# Fitting an antibody to an acidic patch on acyl carrier protein

How do you grip a surface whose charged side chains are already comfortable in water? That was the problem posed by this site on acyl carrier protein, where a loop and its neighbouring helices were rich in aspartate and glutamate. Covering a carboxylate costs it hydration, and a binder has to repay that cost.

Here was the target: MASVEEKVKQIIVEQLGVDEGEVTPNASFVDDLGADSLDTVELVMAFEEAFEIEIPDEDAEKIRTVKDAVDYITAHAKGGK

And here was the starting antibody Fv: VH: QVQLQESGPGLVKPSETLSLTCTVSGFSVSKNTWHWVRQAPGKGLEWLGVIFKTGRTNYNTPFTSRLTISVDTSKNQFSLKLSSVTAADTAVYYCAREDDGPFDHWGQGTLVTVSS VL: EIVLTQSPDFQSVTPKEKVTITCRASQSIDSYLHWYQQKPDQSPKLLIKHASELASGIPSRFSGSGSGTDFTLTINSLEAEDAATYYCQQSYSLMKTFGQGTKLEIK

Folding the sequences together gives this model.
């Protein structure tokens, strides 16, 4: 069964077209993984759909690294584990 | 059996470019993530950079202007070029494979001396 | 940059004793910490991955523990062949770093 961390990594790989080895916890979507502003919006939307949560714009602005996403989703999604 | 072997000149003059090649057997160079690490005499390990399966690279901050890591899939090799070398670049250079974080296979290392 | 600080720098120990080496990270790195053994004139050899998982072929006298910022490598019954320098390394960030090393000598 895929953990939240594994599912988040898979979504990032698919949405950004990066290698799974690039998706380290401290990796920044913009600075390290090459995301532009459209990519980041689409990434947040993909997280919302995959984990059945809503991420307010205020919170989305704080999700800048892989770990930020995992931590947020772990705290807000029920069945995420 | 997986093996990594560094090769290249053992002596490089100051201000020139250090060029090394890692020959890989047992793994496909294009399906793995590769690192260069060096160790100055009597000192600890220093990470230099990585090249991913996608061809993207990431270099340690002090080396971003001088370091290039590349892959030659036809020869199953990856390489390092370090420009404008000084005596501070004298070290044993290792190539290594990453497996989901740790470096599980290492070459034997090759000493490169920077001297006139 | 994530700085890893090992302790001690050097340790001289008697065979069969338990040895503990620590690695402290400058920020939380969860469990993305790995340990290597390097004998003189040899390349490093992976011992422990992800803080506590024994690498393939490594004797069970080696173990690792910790998470967050404080990590420990333990050798439960030291053997003469364990004389080496030990390094920790983090993979929490794309920019990898190593600890400065801990040299073990056997009396």

I'll mark heavy-chain residues H: and light-chain residues L:, leaving target residues unprefixed, with each chain numbered sequentially. Every structure and binding effect I describe was inferred by computation, and none was measured. Each trial made replacements in the baseline, meaning the best design up to that point.

## 1. L:K96R

We began in CDR-L3, where L:Lys96 only grazed Thr24. I'd call L:K96R neutral for predicted binding, and the baseline stayed. Arginine found no lasting contact, so this probably just exchanged one peripheral positive charge for another.

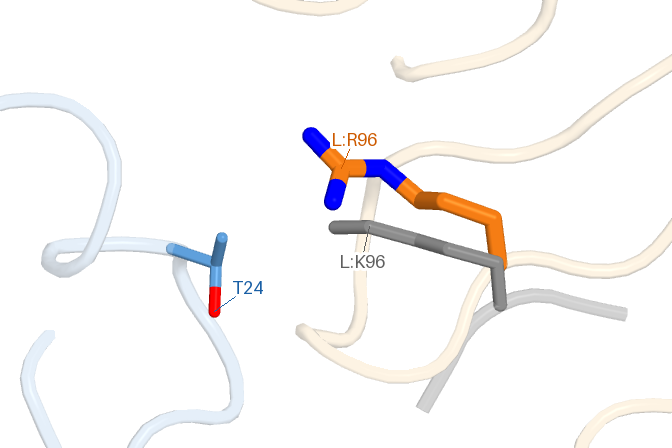
L:K96R beside Thr24, with the old side chain in gray, the new one in orange and the target residue in blue. The close-ups each come from a single predicted structure, whose polar contacts are dashed; some don't hold up in repeat predictions, and the text doesn't count them.

## 2. H:K53R

In CDR-H2, H:Lys53 lay against Asp19 and formed salt bridges with Asp19 and Glu20. H:K53R was binding-neutral in the model and was not adopted. Arginine made the same contacts, suggesting that either cation could serve in this setting.

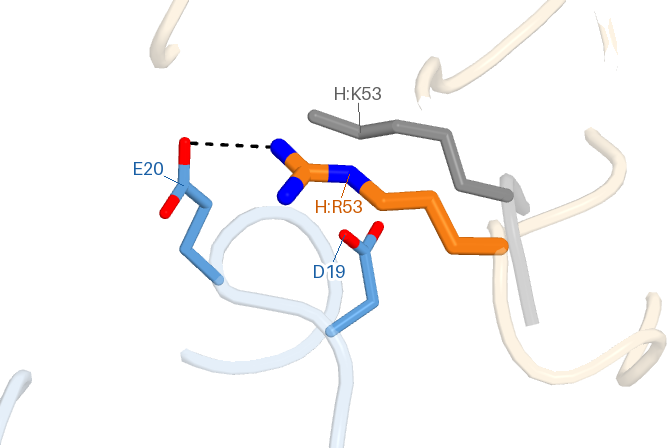
H:K53R with target Asp19 and Glu20.

## 3. L:S93D

L:Ser93, in CDR-L3, brushed Thr24 and Asn26. Judged against the baseline, L:S93D conferred no real change in predicted binding, so serine stayed.

Aspartate touched the same pair just as lightly. Elsewhere, H:Lys53 traded its Asp19 salt bridge for a backbone hydrogen bond, and H:Thr54 reached Val18. The added charge apparently sat too near the edge to matter.

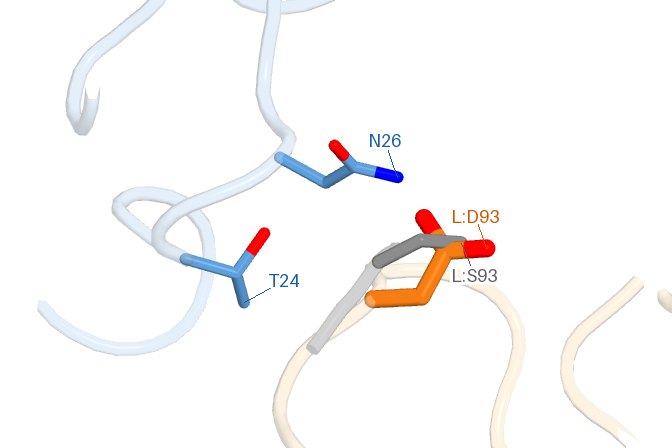
L:S93D with target Thr24 and Asn26.

## 4. H:T33I + H:N58R

H:Thr33 in CDR-H1 scarcely reached Asp19, and H:Asn58 in CDR-H2 had no stable partner on the target. Relative to the baseline, H:T33I + H:N58R raised predicted affinity, and both replacements were carried forward.

Isoleucine now rested against Asp19, arginine hydrogen-bonded to the Asp32 backbone, and H:Lys53 gained a backbone hydrogen bond to Asp19. The larger side chains plausibly closed gaps, although this trial alone could not divide the credit.

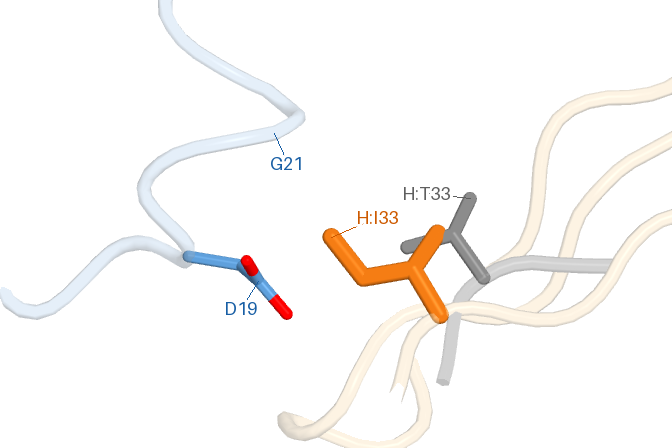
H:T33I with target Asp19 and Gly21.

## 5. L:D30Y + L:K96V

L:Asp30 in CDR-L1 formed a salt bridge with Lys67, while L:Lys96 still skimmed Thr24. I'd call L:D30Y + L:K96V a loser for predicted binding, by a wide margin, and the pair was dropped.

Tyrosine lay against Lys67 and hydrogen-bonded to it, while valine made no persistent contact. L:Leu94 gained a backbone hydrogen bond to Thr24, but H:Lys53 lost its Asp19 salt bridge. I suspect that giving up the charge pair with Lys67 hurt, though valine may have shared the blame.

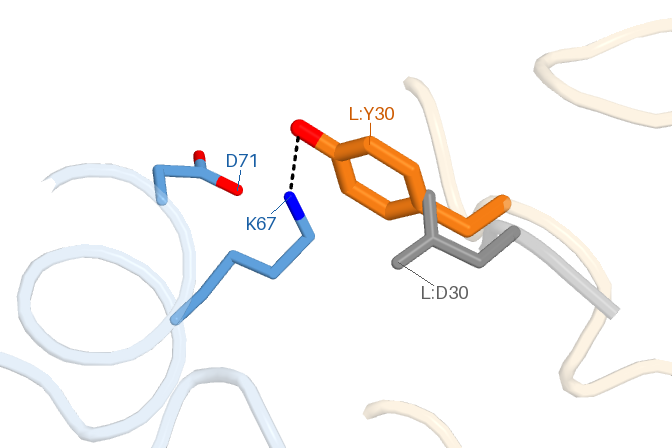
L:D30Y with target Lys67 and Asp71.

## 6. H:F52Y

Back in CDR-H2, the ring of H:Phe52 covered Asp19, Gly21 and Glu22. H:F52Y was a gain for modelled binding and entered the baseline.

Tyrosine covered the same residues, and H:Arg56 stopped packing against Glu22, so the contacts did not explain the gain. Perhaps a hydroxyl suited these polar surroundings better than a bare ring edge.

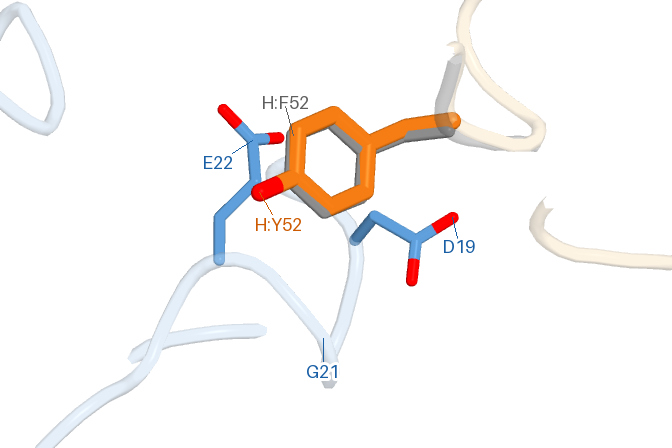
H:F52Y with target Asp19, Gly21 and Glu22.

## 7. L:M95L

L:Met95 sat in CDR-L3 without any sustained hold on the target. Judged against the baseline, L:M95L left computed binding about the same, and methionine stayed. Leucine did not engage the target either, which probably explained why this hydrophobic exchange mattered so little.

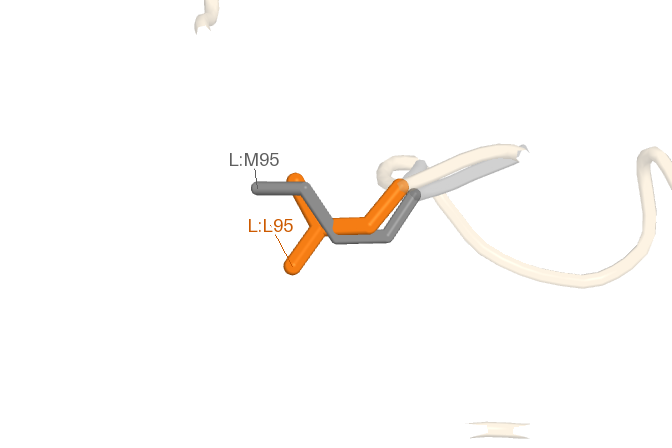
L:M95L, with no target residue near enough to draw.

## 8. H:T54Y

H:Thr54 was a small CDR-H2 residue tucked against Asp19. Compared with the baseline, H:T54Y lowered predicted affinity and was set aside.

Tyrosine still met Asp19, but that aspartate lost both its packing with H:Ile33 and its salt bridge with H:Lys53. My reading is that the bulky ring kept its own contact at its neighbours' expense.

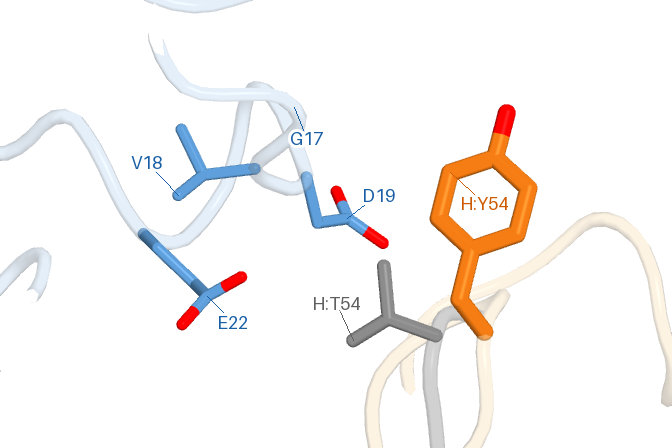
H:T54Y with target Gly17, Val18, Asp19 and Glu22.

## 9. H:R58N

By now H:Arg58 formed a salt bridge with Glu22 as well as its hydrogen bond to the Asp32 backbone. I'd call the reversion H:R58N a heavy loser for predicted binding, so arginine remained.

Asparagine held on to neither partner. H:Arg56 regained its packing against Glu22, but the H:Lys53 salt bridge to Asp19 and the L:Leu94 packing against Thr24 disappeared. This isolated position 58, and suggested that arginine's reach and charge were valuable there.

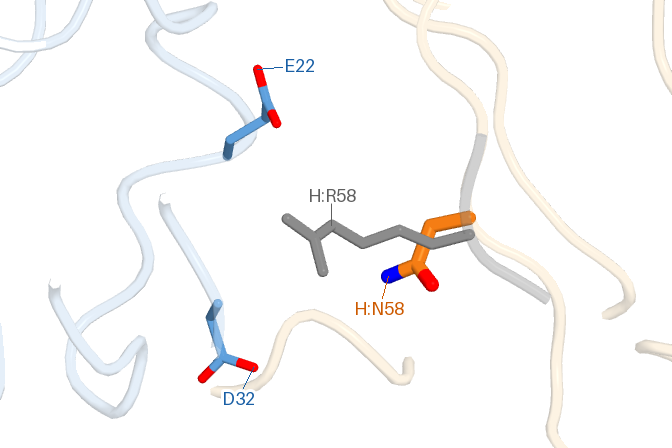
H:R58N with target Glu22 and Asp32.

## 10. L:L94K

In CDR-L3, L:Leu94 nestled among Glu22, Thr24 and Asp32. L:L94K was a large loss for computed binding, and leucine stayed.

The variant could not be placed reliably on the target, so I have no new contacts to show you. Nearby acids need not make a good home for lysine. Leucine probably supplied a close nonpolar fit that a flexible, charged side chain could not reproduce.

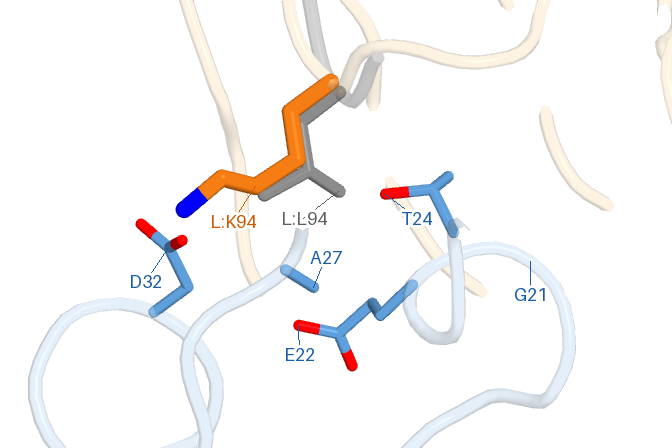
L:L94K laid onto the earlier design's pose, with target Gly21, Glu22, Thr24, Ala27 and Asp32.

## 11. H:I33T + L:K96R

H:Ile33 pressed against Asp19, whereas L:Lys96 hardly met Thr24. Judged against the baseline, H:I33T + L:K96R conferred greatly diminished binding in the model, and neither replacement was kept.

Threonine only brushed Asp19, and arginine found no regular partner. H:Lys53 lost its backbone hydrogen bond and salt bridge to Asp19, although H:Arg56 regained Glu22 packing and L:Tyr92 recovered a backbone hydrogen bond with Asn26. Since L:K96R alone had been neutral, albeit in an earlier baseline, losing isoleucine was the likelier cause.

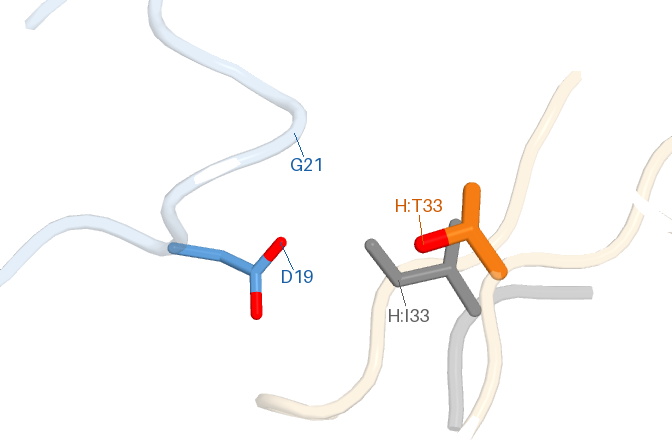
H:I33T with target Asp19 and Gly21.

## 12. H:R58E + L:Y92N

H:Arg58 engaged Glu22 and the Asp32 backbone, while L:Tyr92 in CDR-L3 lay across Pro25, Asn26 and Lys67. Relative to the baseline, H:R58E + L:Y92N sharply lowered predicted affinity and was discarded.

No trustworthy bound arrangement emerged. Glutamate may have been repelled by the target's acids, and asparagine may have been too small to replace the ring, but the two effects could not be separated.

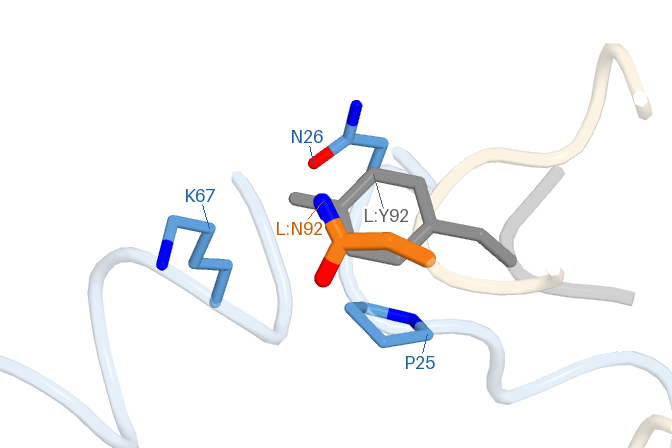
L:Y92N with target Pro25, Asn26 and Lys67.

## 13. H:Y52F + H:T54Q

H:Tyr52 spanned Asp19, Gly21 and Glu22, and H:Thr54 also leaned on Asp19. I'd call H:Y52F + H:T54Q a loser for modelled binding, and the baseline held.

Both new residues preserved that packing, and glutamine added a hydrogen bond to the Asp19 backbone, but H:Arg58 lost its Glu22 salt bridge. Undoing the gain from trial 6 could have accounted for the result, leaving glutamine's own effect uncertain.

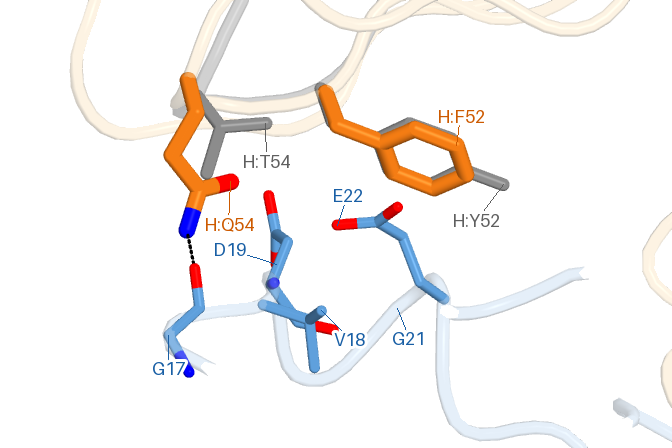
H:Y52F + H:T54Q with target Gly17, Val18, Asp19, Gly21 and Glu22.

## 14. H:K53R

H:Lys53 now held Asp19 through packing, a backbone hydrogen bond and a salt bridge, and also paired with Glu20. H:K53R was a gain for predicted binding and joined the baseline.

Arginine kept the Asp19 interactions and lost the Glu20 bridge, so the contacts offered no clear explanation. Remember that this same replacement was neutral in trial 2. The intervening changes at heavy-chain positions 33, 52 and 58 may have created a better setting for its broad guanidinium group.

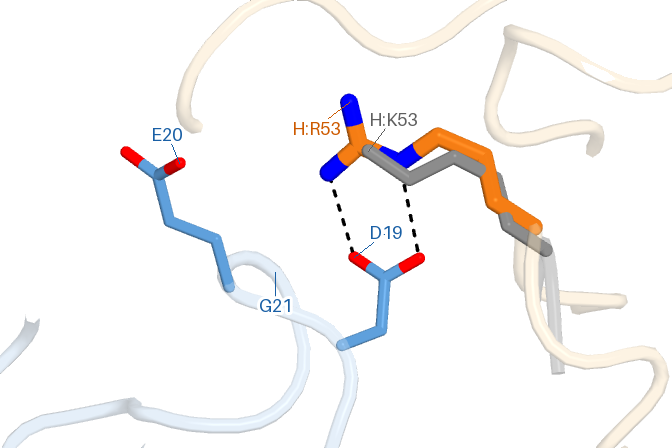
H:K53R with target Asp19, Glu20 and Gly21.

## 15. H:T54P

H:Thr54 still rested on Asp19. Judged against the baseline, H:T54P conferred much weaker predicted binding and was rejected.

Proline made no stable contact. Asp19 also lost its packing with H:Ile33 and H:Arg53, along with the latter's backbone hydrogen bond, although H:Arg53 gained a salt bridge to Glu22. Proline restricts the backbone and lacks an amide hydrogen, so it probably disturbed the loop around Asp19.

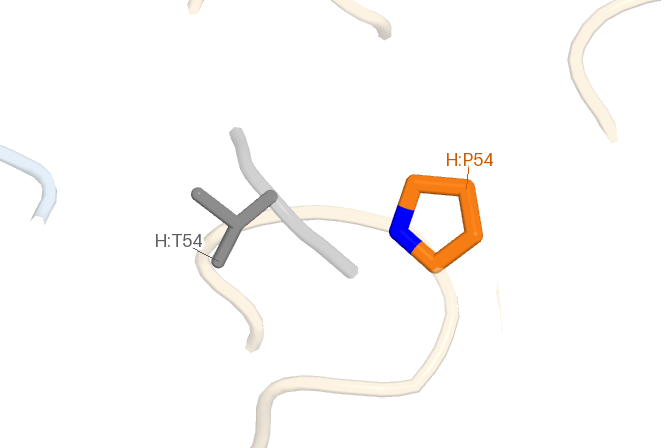
H:T54P with the old binder laid onto the new pose and no target residue near enough to draw.

## What this target wanted

The best design came from trial 14 and carried H:T33I + H:F52Y + H:K53R + H:N58R. Its predicted binding was far better than the start's, and its interface was modelled with confidence.

Here was its sequence: VH: QVQLQESGPGLVKPSETLSLTCTVSGFSVSKNIWHWVRQAPGKGLEWLGVIYRTGRTRYNTPFTSRLTISVDTSKNQFSLKLSSVTAADTAVYYCAREDDGPFDHWGQGTLVTVSS VL: EIVLTQSPDFQSVTPKEKVTITCRASQSIDSYLHWYQQKPDQSPKLLIKHASELASGIPSRFSGSGSGTDFTLTINSLEAEDAATYYCQQSYSLMKTFGQGTKLEIK

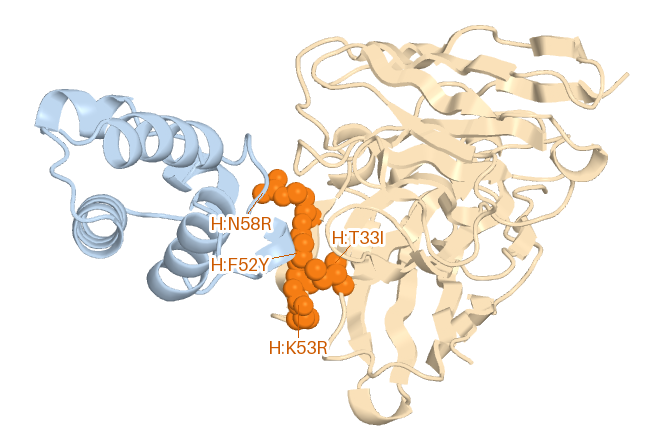
The final complex, with the target in pale blue, the binder in pale orange and the side chains that differ from the start as orange spheres.

So what should you take away? The predictions favored surrounding Asp19 with hydrophobic H:Ile33, aromatic H:Tyr52, cationic H:Arg53 and small H:Thr54. Alongside them, long positive side chains suited the site: H:Arg56 paired with Glu22, and both it and H:Arg58 hydrogen-bonded to the Asp32 backbone.

On the light chain, the favored design kept acidic L:Asp30 opposite Lys67 and nonpolar L:Leu94 against Glu22, Thr24, Ala27 and Asp32. The rings of L:Tyr32 and L:Tyr92 met Pro25, with the former also hydrogen-bonding to Glu5. Of these residues, only L:Leu94 was tested alone. Single replacements at light-chain positions 93, 95 and 96 made little difference.

The predictions argued against tyrosine or proline in place of H:Thr54, against shortening H:Arg58 or, probably, H:Ile33, and against lysine in place of L:Leu94. Even on this acidic surface, they favored positive charge only where it could reach a partner without displacing useful packing.